Engineer: What surface does the binder cover on this target, a response regulator receiver protein from Natrialbaceae, or possibly one domain of it?
Target sequence: MIDRSKAAEPADVLLVEPSDERARRTRDGFLDIGSTTIHEVSDGDEALAFLEGRDEYADAPAPCLVMLRLELPGPDGLDVLERMAERTDLSRIPVVVTVDDPDDDVVTDAYKRGANAVLPTPSDPAALAETMERVAEFWIATARLPNRIDRL
Starting minibinder: SARAFYDWAIRRYPEMKELIEELIRLVDEVEQLGDDDDEKVKAILAARKELFPLFFEYKDEQAQ

The two are predicted to dock like this:
Amino acid sequence: MIDRSKAAEPADVLLVEPSDERARRTRDGFLDIGSTTIHEVSDGDEALAFLEGRDEYADAPAPCLVMLRLELPGPDGLDVLERMAERTDLSRIPVVVTVDDPDDDVVTDAYKRGANAVLPTPSDPAALAETMERVAEFWIATARLPNRIDRL
Amino acid sequence: SARAFYDWAIRRYPEMKELIEELIRLVDEVEQLGDDDDEKVKAILAARKELFPLFFEYKDEQAQ
Repeated sequence: MIDRSKAAEPADVLLVEPSDERARRTRDGFLDIGSTTIHEVSDGDEALAFLEGRDEYADAPAPCLVMLRLELPGPDGLDVLERMAERTDLSRIPVVVTVDDPDDDVVTDAYKRGANAVLPTPSDPAALAETMERVAEFWIATARLPNRIDRL
Repeated sequence: SARAFYDWAIRRYPEMKELIEELIRLVDEVEQLGDDDDEKVKAILAARKELFPLFFEYKDEQAQ
């Protein structure tokens, strides 16, 4: 039996959110779940650069979860999802999408492009933080997939 | 803990038992054997996608 254990790395989460206030509330929810590092970007171009390790993100870690606001300037959240689905290494990363005003077509499109969850964005700040704490607990603490390459 | 949630989910929704047992088996294969091919990862993600809404219900019950 080959020893496959390694010290677990902190959970790296990519948060794609243009609103500073919503980013802060999301970060608060995640920080309650232990050793989590939140990497914040504010638009689709930055999100793709981070995920692809381009430009200033050449040394960025592979995230174990992407929190993706659908309504983004530039490439929107559906474009980011589609780009992630096209690469095997990125399609392994769970994506939770938030959307301010969901409709059936938008929700369906997000799931077709590989979203693992689509949530309406709570307008109440306390509800937003609580929702994000539950998201973090499930995807980080309860159901986190091991990093594929680092498990060897 | 993940076990507490899985036990609750099986008790509350017995039809989820096979999906949860498959998820546990696949995760064990990835962790114990290093066998994490793309189809296993996709199946794990698909199962977690199905379980996530139940997690909110579980947490609501824990808060009562």

Analyst: Mainly through its third helix, it covers a hydrophobic patch around the target's Leu119, Val135, Phe138 and Trp139, with Arg92 on one side and Arg134 and Glu137 on the other. Every structure and outcome here is a computed view of the interface, not a laboratory measurement.

Engineer: The binder's Ile44 rests on the target's Leu145, and its Phe55 on Glu137 and Phe138. Is p.Ile44Ala with p.Phe55Leu a gain or a loss for binding?

Analyst: A large predicted loss, with no reliable pose. Both changes shrink hydrophobic side chains, which probably removes packing, but their shares can't be separated.

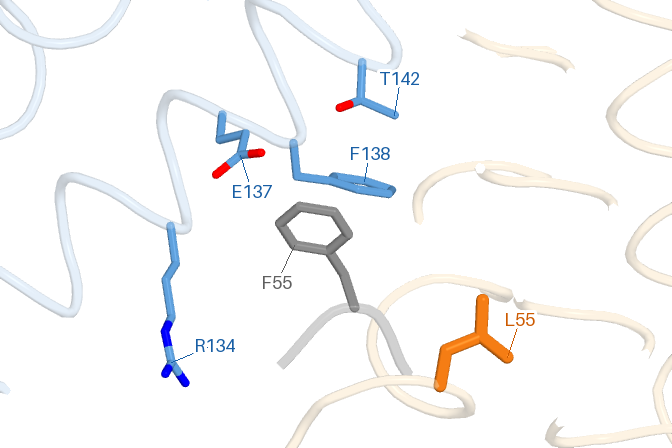
p.Phe55Leu laid onto the baseline pose near the target's Glu137 and Phe138, with the old side chain gray, the new one orange and target residues blue. In every panel, a dashed line is a polar contact in that particular model; some don't hold up in repeat predictions, and the text doesn't count them.

Engineer: The binder's Leu51 also touches the target's Phe138. Is p.Leu51Phe bad news?

Analyst: Yes, predicted binding suffers badly, and the binder has no dependable placement. The space beside Phe138 may fit leucine but not a larger, rigid ring.

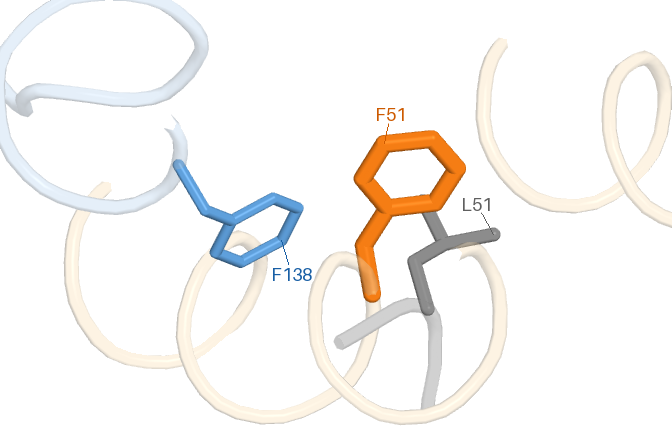
p.Leu51Phe laid onto the baseline pose beside the target's Phe138.

Engineer: Does binding survive p.Leu33Pro with p.Val41Asp intact? In the binder, Leu33 in the second helix has no lasting target contact, while Val41 leans on the target's Arg92.

Analyst: No, it is predicted to weaken. Asp41 forms a salt bridge with Arg92 and Pro33 stays off the target, but the pose shifts. Binder contacts go elsewhere: Ala2 with Thr142, Ile44 with Leu145, and Arg48's hydrogen bond to Ala143. Proline may disturb the helix, or the new charge may suit this spot poorly.

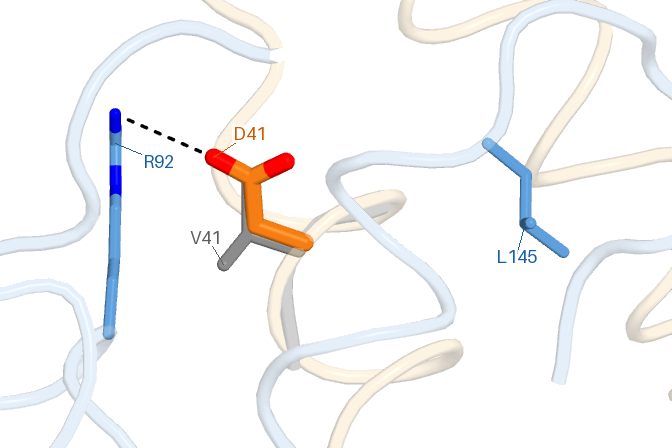
p.Val41Asp with the target's Arg92 and Leu145.

Engineer: Back to Phe55, lying against the target's Glu137 and Phe138. Gain or loss for p.Phe55Met alone?

Analyst: A loss, by prediction. Met55 keeps Phe138 but not Glu137. The binder shifts, bringing its Phe5 onto Phe138 and taking its Ile44 off Leu145. A flat ring probably covers this surface better than a flexible chain does.

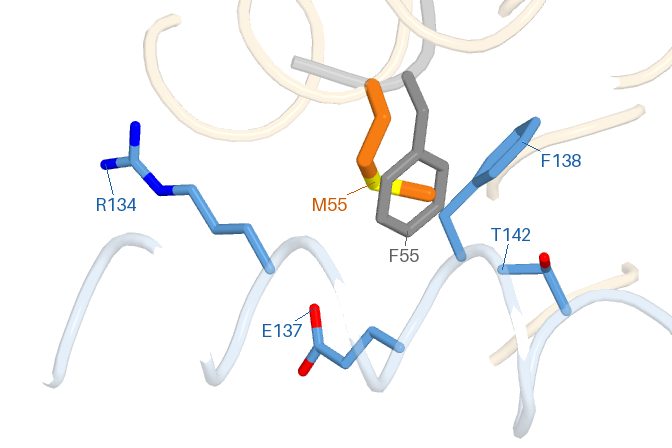
p.Phe55Met with the target's Arg134, Glu137, Phe138 and Thr142.

Engineer: The binder's Val30 touches the target's Pro146, and its Leu45 touches Arg92, Pro94 and Leu145. Is p.Val30Ile with p.Leu45Phe bad news?

Analyst: Yes, modelled binding suffers. Ile30 still meets Pro146, while Phe45 keeps Pro94 and Leu145 but loses Arg92. The ring may fit less well, though either change could be responsible.

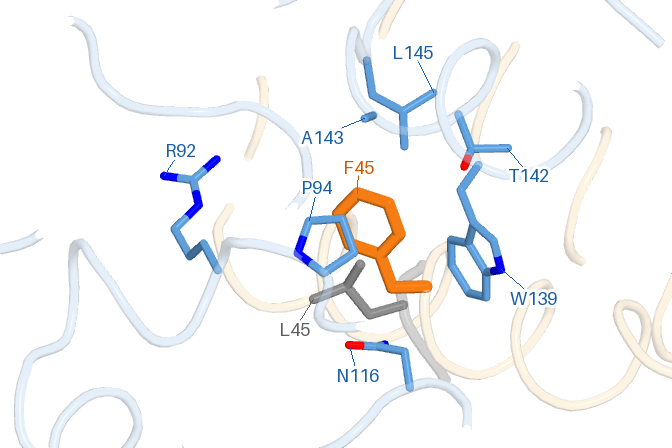
p.Leu45Phe with target residues including Arg92, Pro94 and Leu145.

Engineer: The binder's Asp60 makes a salt bridge with the target's Arg134. Does binding survive p.Asp60Asn?

Analyst: Yes, essentially intact in the prediction, and the baseline stays. Neutral Asn60 only grazes Arg134, while the binder's Arg48 picks up Leu145. The bridge seems to contribute little, perhaps because water competes for it near the binder's end.

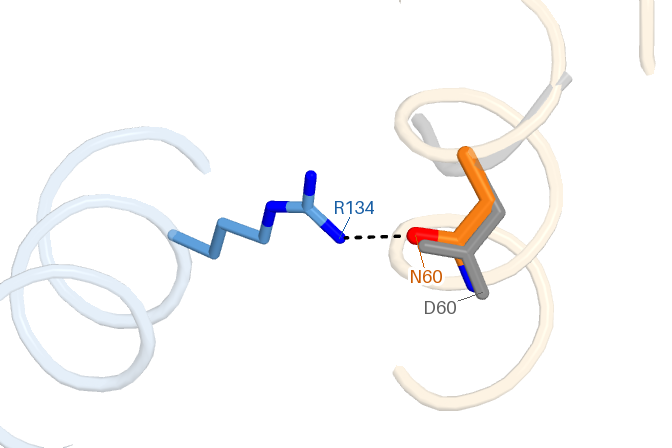
p.Asp60Asn beside the target's Arg134.

Engineer: And p.Asp60Glu, which lengthens that partner of Arg134 but keeps its charge: gain or loss?

Analyst: Seemingly neither; the prediction is a wash, so Asp60 remains. Glu60 holds no consistent target contact, again suggesting that the bridge is dispensable.

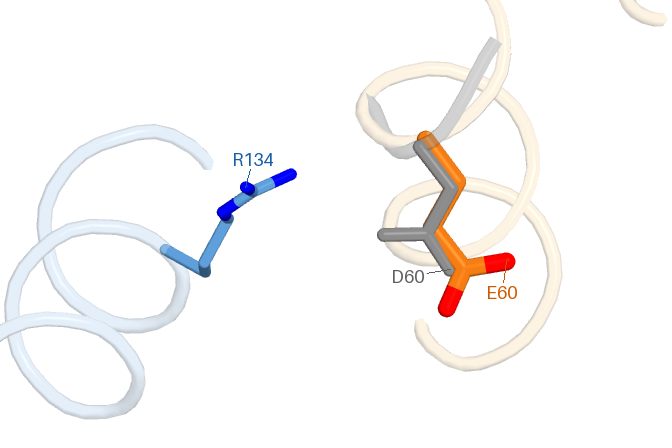
p.Asp60Glu beside the target's Arg134.

Engineer: The binder's Lys42 has no regular partner on the target, and its Phe55 lies on Glu137 and Phe138. Is p.Lys42Gln with p.Phe55Tyr bad news?

Analyst: No, good news: predicted binding rises, and this variant becomes the baseline. Gln42 hydrogen-bonds to the backbone of the target's Ser91. Tyr55 keeps the ring's packing, reaches Arg134 and hydrogen-bonds to Glu137. The binder's Asp38 also meets Thr88. Both changes plausibly help by satisfying polar groups, so neither gets sole credit.

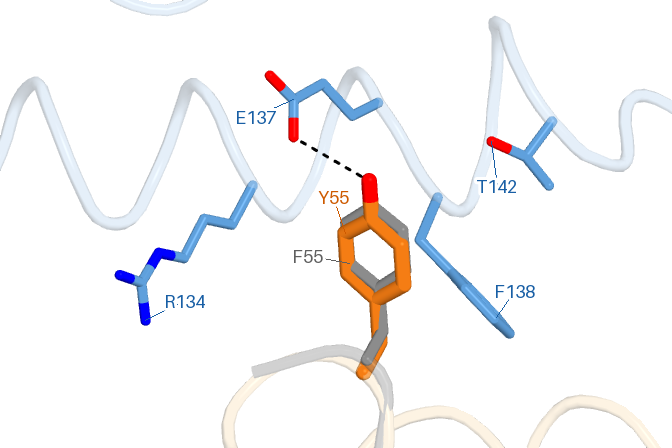
p.Phe55Tyr with the target's Arg134, Glu137, Phe138 and Thr142.

Engineer: The binder's Phe56 sits against the target's Thr131 and Arg134. Its Lys59 lies along Arg134 and forms a salt bridge with Glu137. Does binding survive p.Phe56Lys with p.Lys59Tyr?

Analyst: No, it is predicted to weaken sharply, leaving no trustworthy pose. The pair trades a packing ring for a positive charge near Arg134 and removes the charge facing Glu137. Either could be costly.

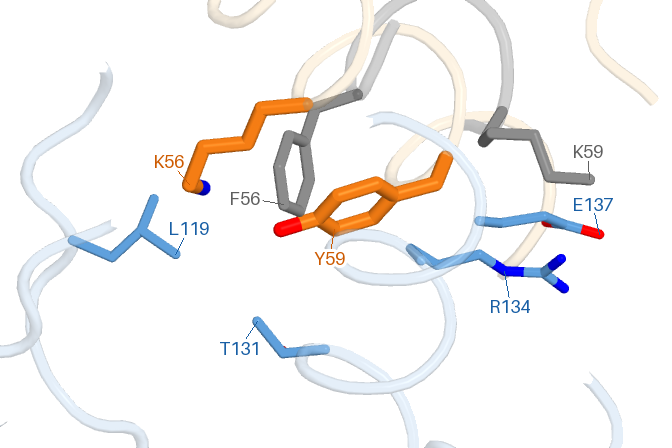
p.Phe56Lys and p.Lys59Tyr with the target's Leu119, Thr131, Arg134 and Glu137.

Engineer: The binder's Phe52 nestles among the target's Ala117, Leu119, Val135, Phe138 and Trp139, while its Tyr55 touches Arg134, Glu137 and Phe138. Gain or loss for p.Phe52Ile with p.Tyr55Asp?

Analyst: A heavy predicted loss, with no clear docking position. Isoleucine probably underfills the hydrophobic patch, and aspartate replaces a ring with a negative charge near Glu137. The effects can't be told apart.

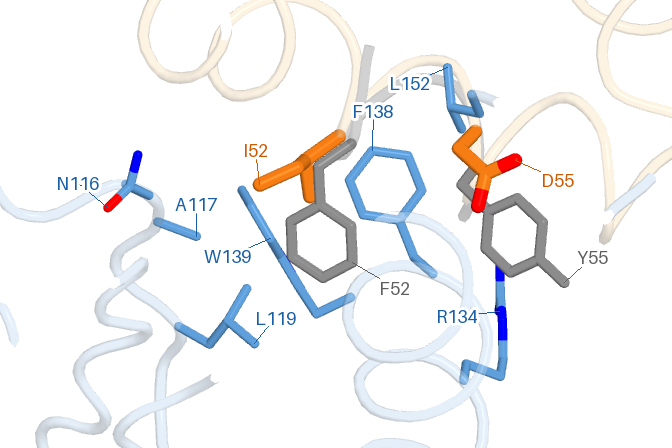
p.Phe52Ile and p.Tyr55Asp with target residues including Leu119, Arg134, Phe138 and Trp139.

Engineer: In this baseline, Phe5 of the binder's first helix touches the target's Phe138, and Gln42 bonds to Ser91's backbone. Is p.Phe5Leu with p.Gln42Leu bad news?

Analyst: Yes, computed binding drops steeply, and the pose moves. Leu5 still reaches Phe138, but Leu42 only brushes Ser91, and its side chain cannot hydrogen-bond. That may matter, as may a smaller residue at position 5, but the contacts don't fully explain so large a drop.

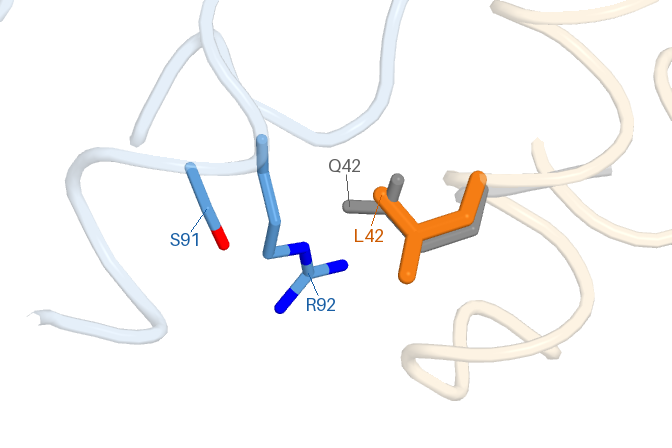
p.Gln42Leu with the target's Ser91 and Arg92.

Engineer: The binder's Ala2 now hardly reaches the target's Thr142. Does binding survive p.Ala2Lys?

Analyst: Yes, it is expected to stay about level, so the change isn't kept. Lys2 rests on Thr142, while the binder's Asp38 leaves Thr88. Contacts this peripheral seem to matter little.

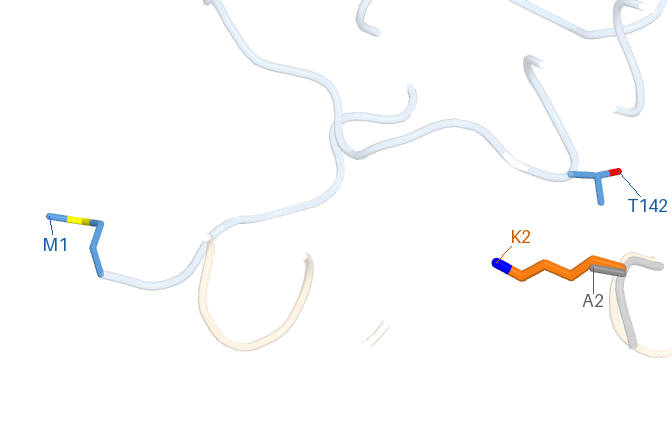
p.Ala2Lys with the target's Met1 and Thr142.

Engineer: The binder's Val27 has no stable target contact, and its Lys59 touches Arg134 and pairs with Glu137. Gain or loss for p.Val27Leu with p.Lys59Trp?

Analyst: A predicted loss. Leu27 just skims the target's Leu145, and Trp59 keeps Arg134 but gives up the salt bridge. Both variants with a ring at 59 fare worse, hinting that the charge matters, though each carries another change.

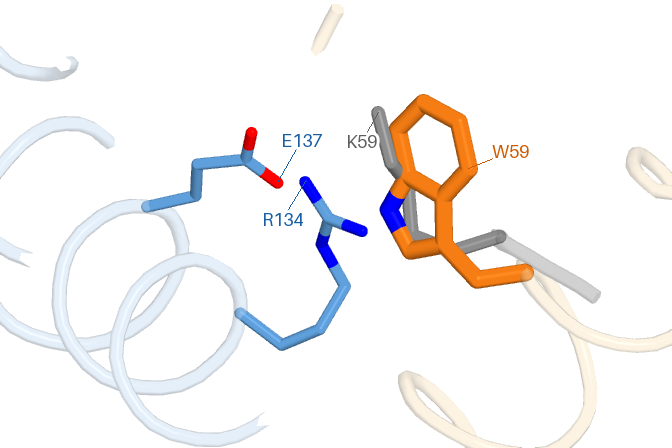
p.Lys59Trp with the target's Arg134 and Glu137.

Engineer: Is p.Gln42Tyr with p.Asp60Glu bad news? They replace the binder's partners for Ser91's backbone and for Arg134.

Analyst: No, the predicted news is neutral, and the baseline stands. Tyr42 hydrogen-bonds to Ser91 and lies against it and Arg92, while Glu60 again finds no lasting partner. The binder's Asp38 loses Thr88, and its Lys59 sits near the like-charged Arg134. Position 42 may accept different shapes provided they can bond to Ser91.

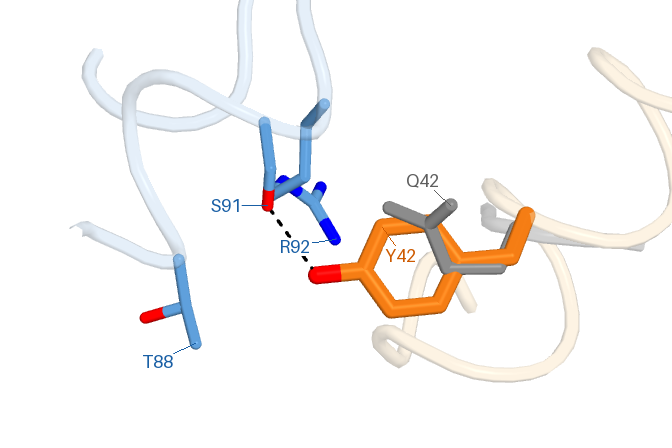
p.Gln42Tyr with the target's Thr88, Ser91 and Arg92.

Engineer: The binder's Arg48 lies on the target's Phe138, Trp139 and Ala143 and hydrogen-bonds to their backbone. Does binding survive p.Arg48Tyr?

Analyst: Yes, and it is predicted to improve, making this the baseline. Tyr48 keeps that packing, extends it to Arg144 and Leu145, and hydrogen-bonds to Arg144's backbone instead. The pose shifts: the binder's Val27 meets Arg144, its Glu31 forms a salt bridge there, and its Val41 reaches Pro146, though Asp38 leaves Thr88. A ring with a polar tip probably suits a hydrophobic surface edged by loop backbone.

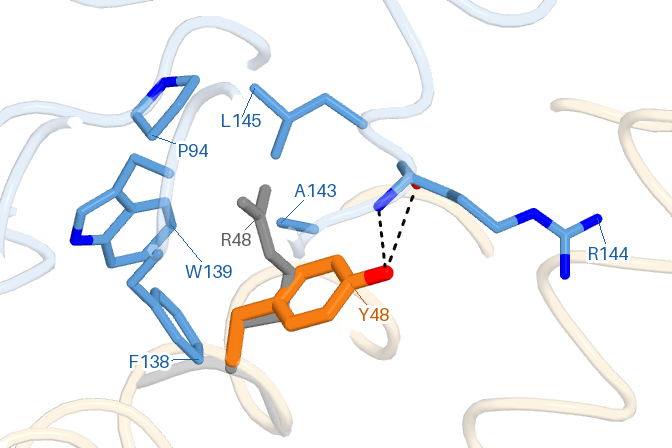
p.Arg48Tyr with target residues including Phe138, Trp139, Arg144 and Leu145.

Engineer: Now the binder's Val27 touches the target's Arg144, and its Val41 touches Arg92 and Pro146. Gain or loss for p.Val27Ser with p.Val41Leu?

Analyst: A loss in the prediction. Ser27 still meets Arg144, but Leu41 keeps only Arg92, and the binder's Ile44 also comes off Pro146. Leucine may fit less snugly, or serine may offer too little hydrophobic surface.

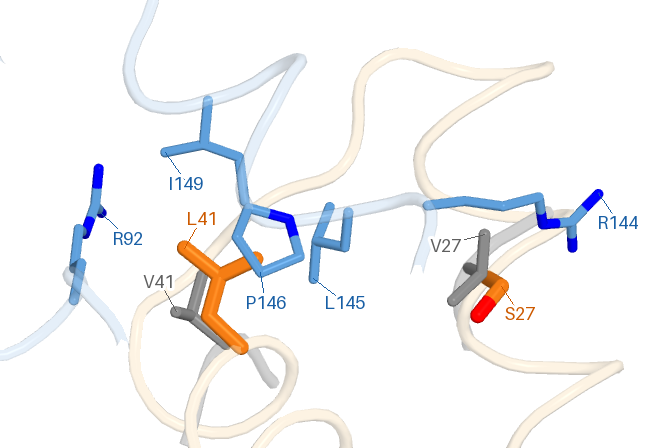
p.Val27Ser and p.Val41Leu with target residues including Arg92, Arg144 and Pro146.

Engineer: Which design comes out best overall?

Analyst: The one carrying p.Lys42Gln, p.Arg48Tyr and p.Phe55Tyr. It is predicted to bind far better than the start, with a confidently modelled interface.
Final sequence: SARAFYDWAIRRYPEMKELIEELIRLVDEVEQLGDDDDEKVQAILAAYKELFPLYFEYKDEQAQ

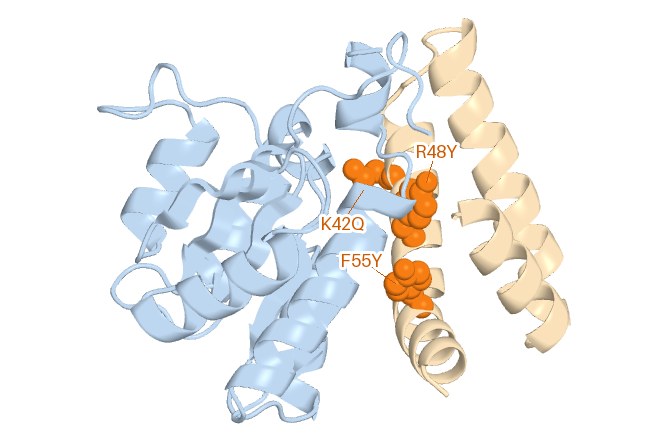
The whole final complex, with the target pale blue, the binder pale orange and side chains that differ from the start as orange spheres.

Engineer: So what does this target want from a binder?

Analyst: The predictions favor a hydrophobic center on the binder's third helix: Phe52 in the patch around the target's Trp139, Leu51 beside Phe138, and Phe56 against Thr131 and Arg134. They favor rings with hydrogen-bonding tips at binder positions 48 and 55, facing Arg144's backbone and Glu137. Around these, they lean toward glutamine or tyrosine at 42 for Ser91, lysine at 59 for Glu137, and the original aliphatic residues at 41, 44 and 45. Binder positions 2 and 60 look tolerant.

They disfavor a bulky ring at 51 and losing the ring at 55. Variants that shrink 5, 44 or 52, put a charge at 56 or place proline in the second helix also fare worse, though that evidence comes only from paired changes.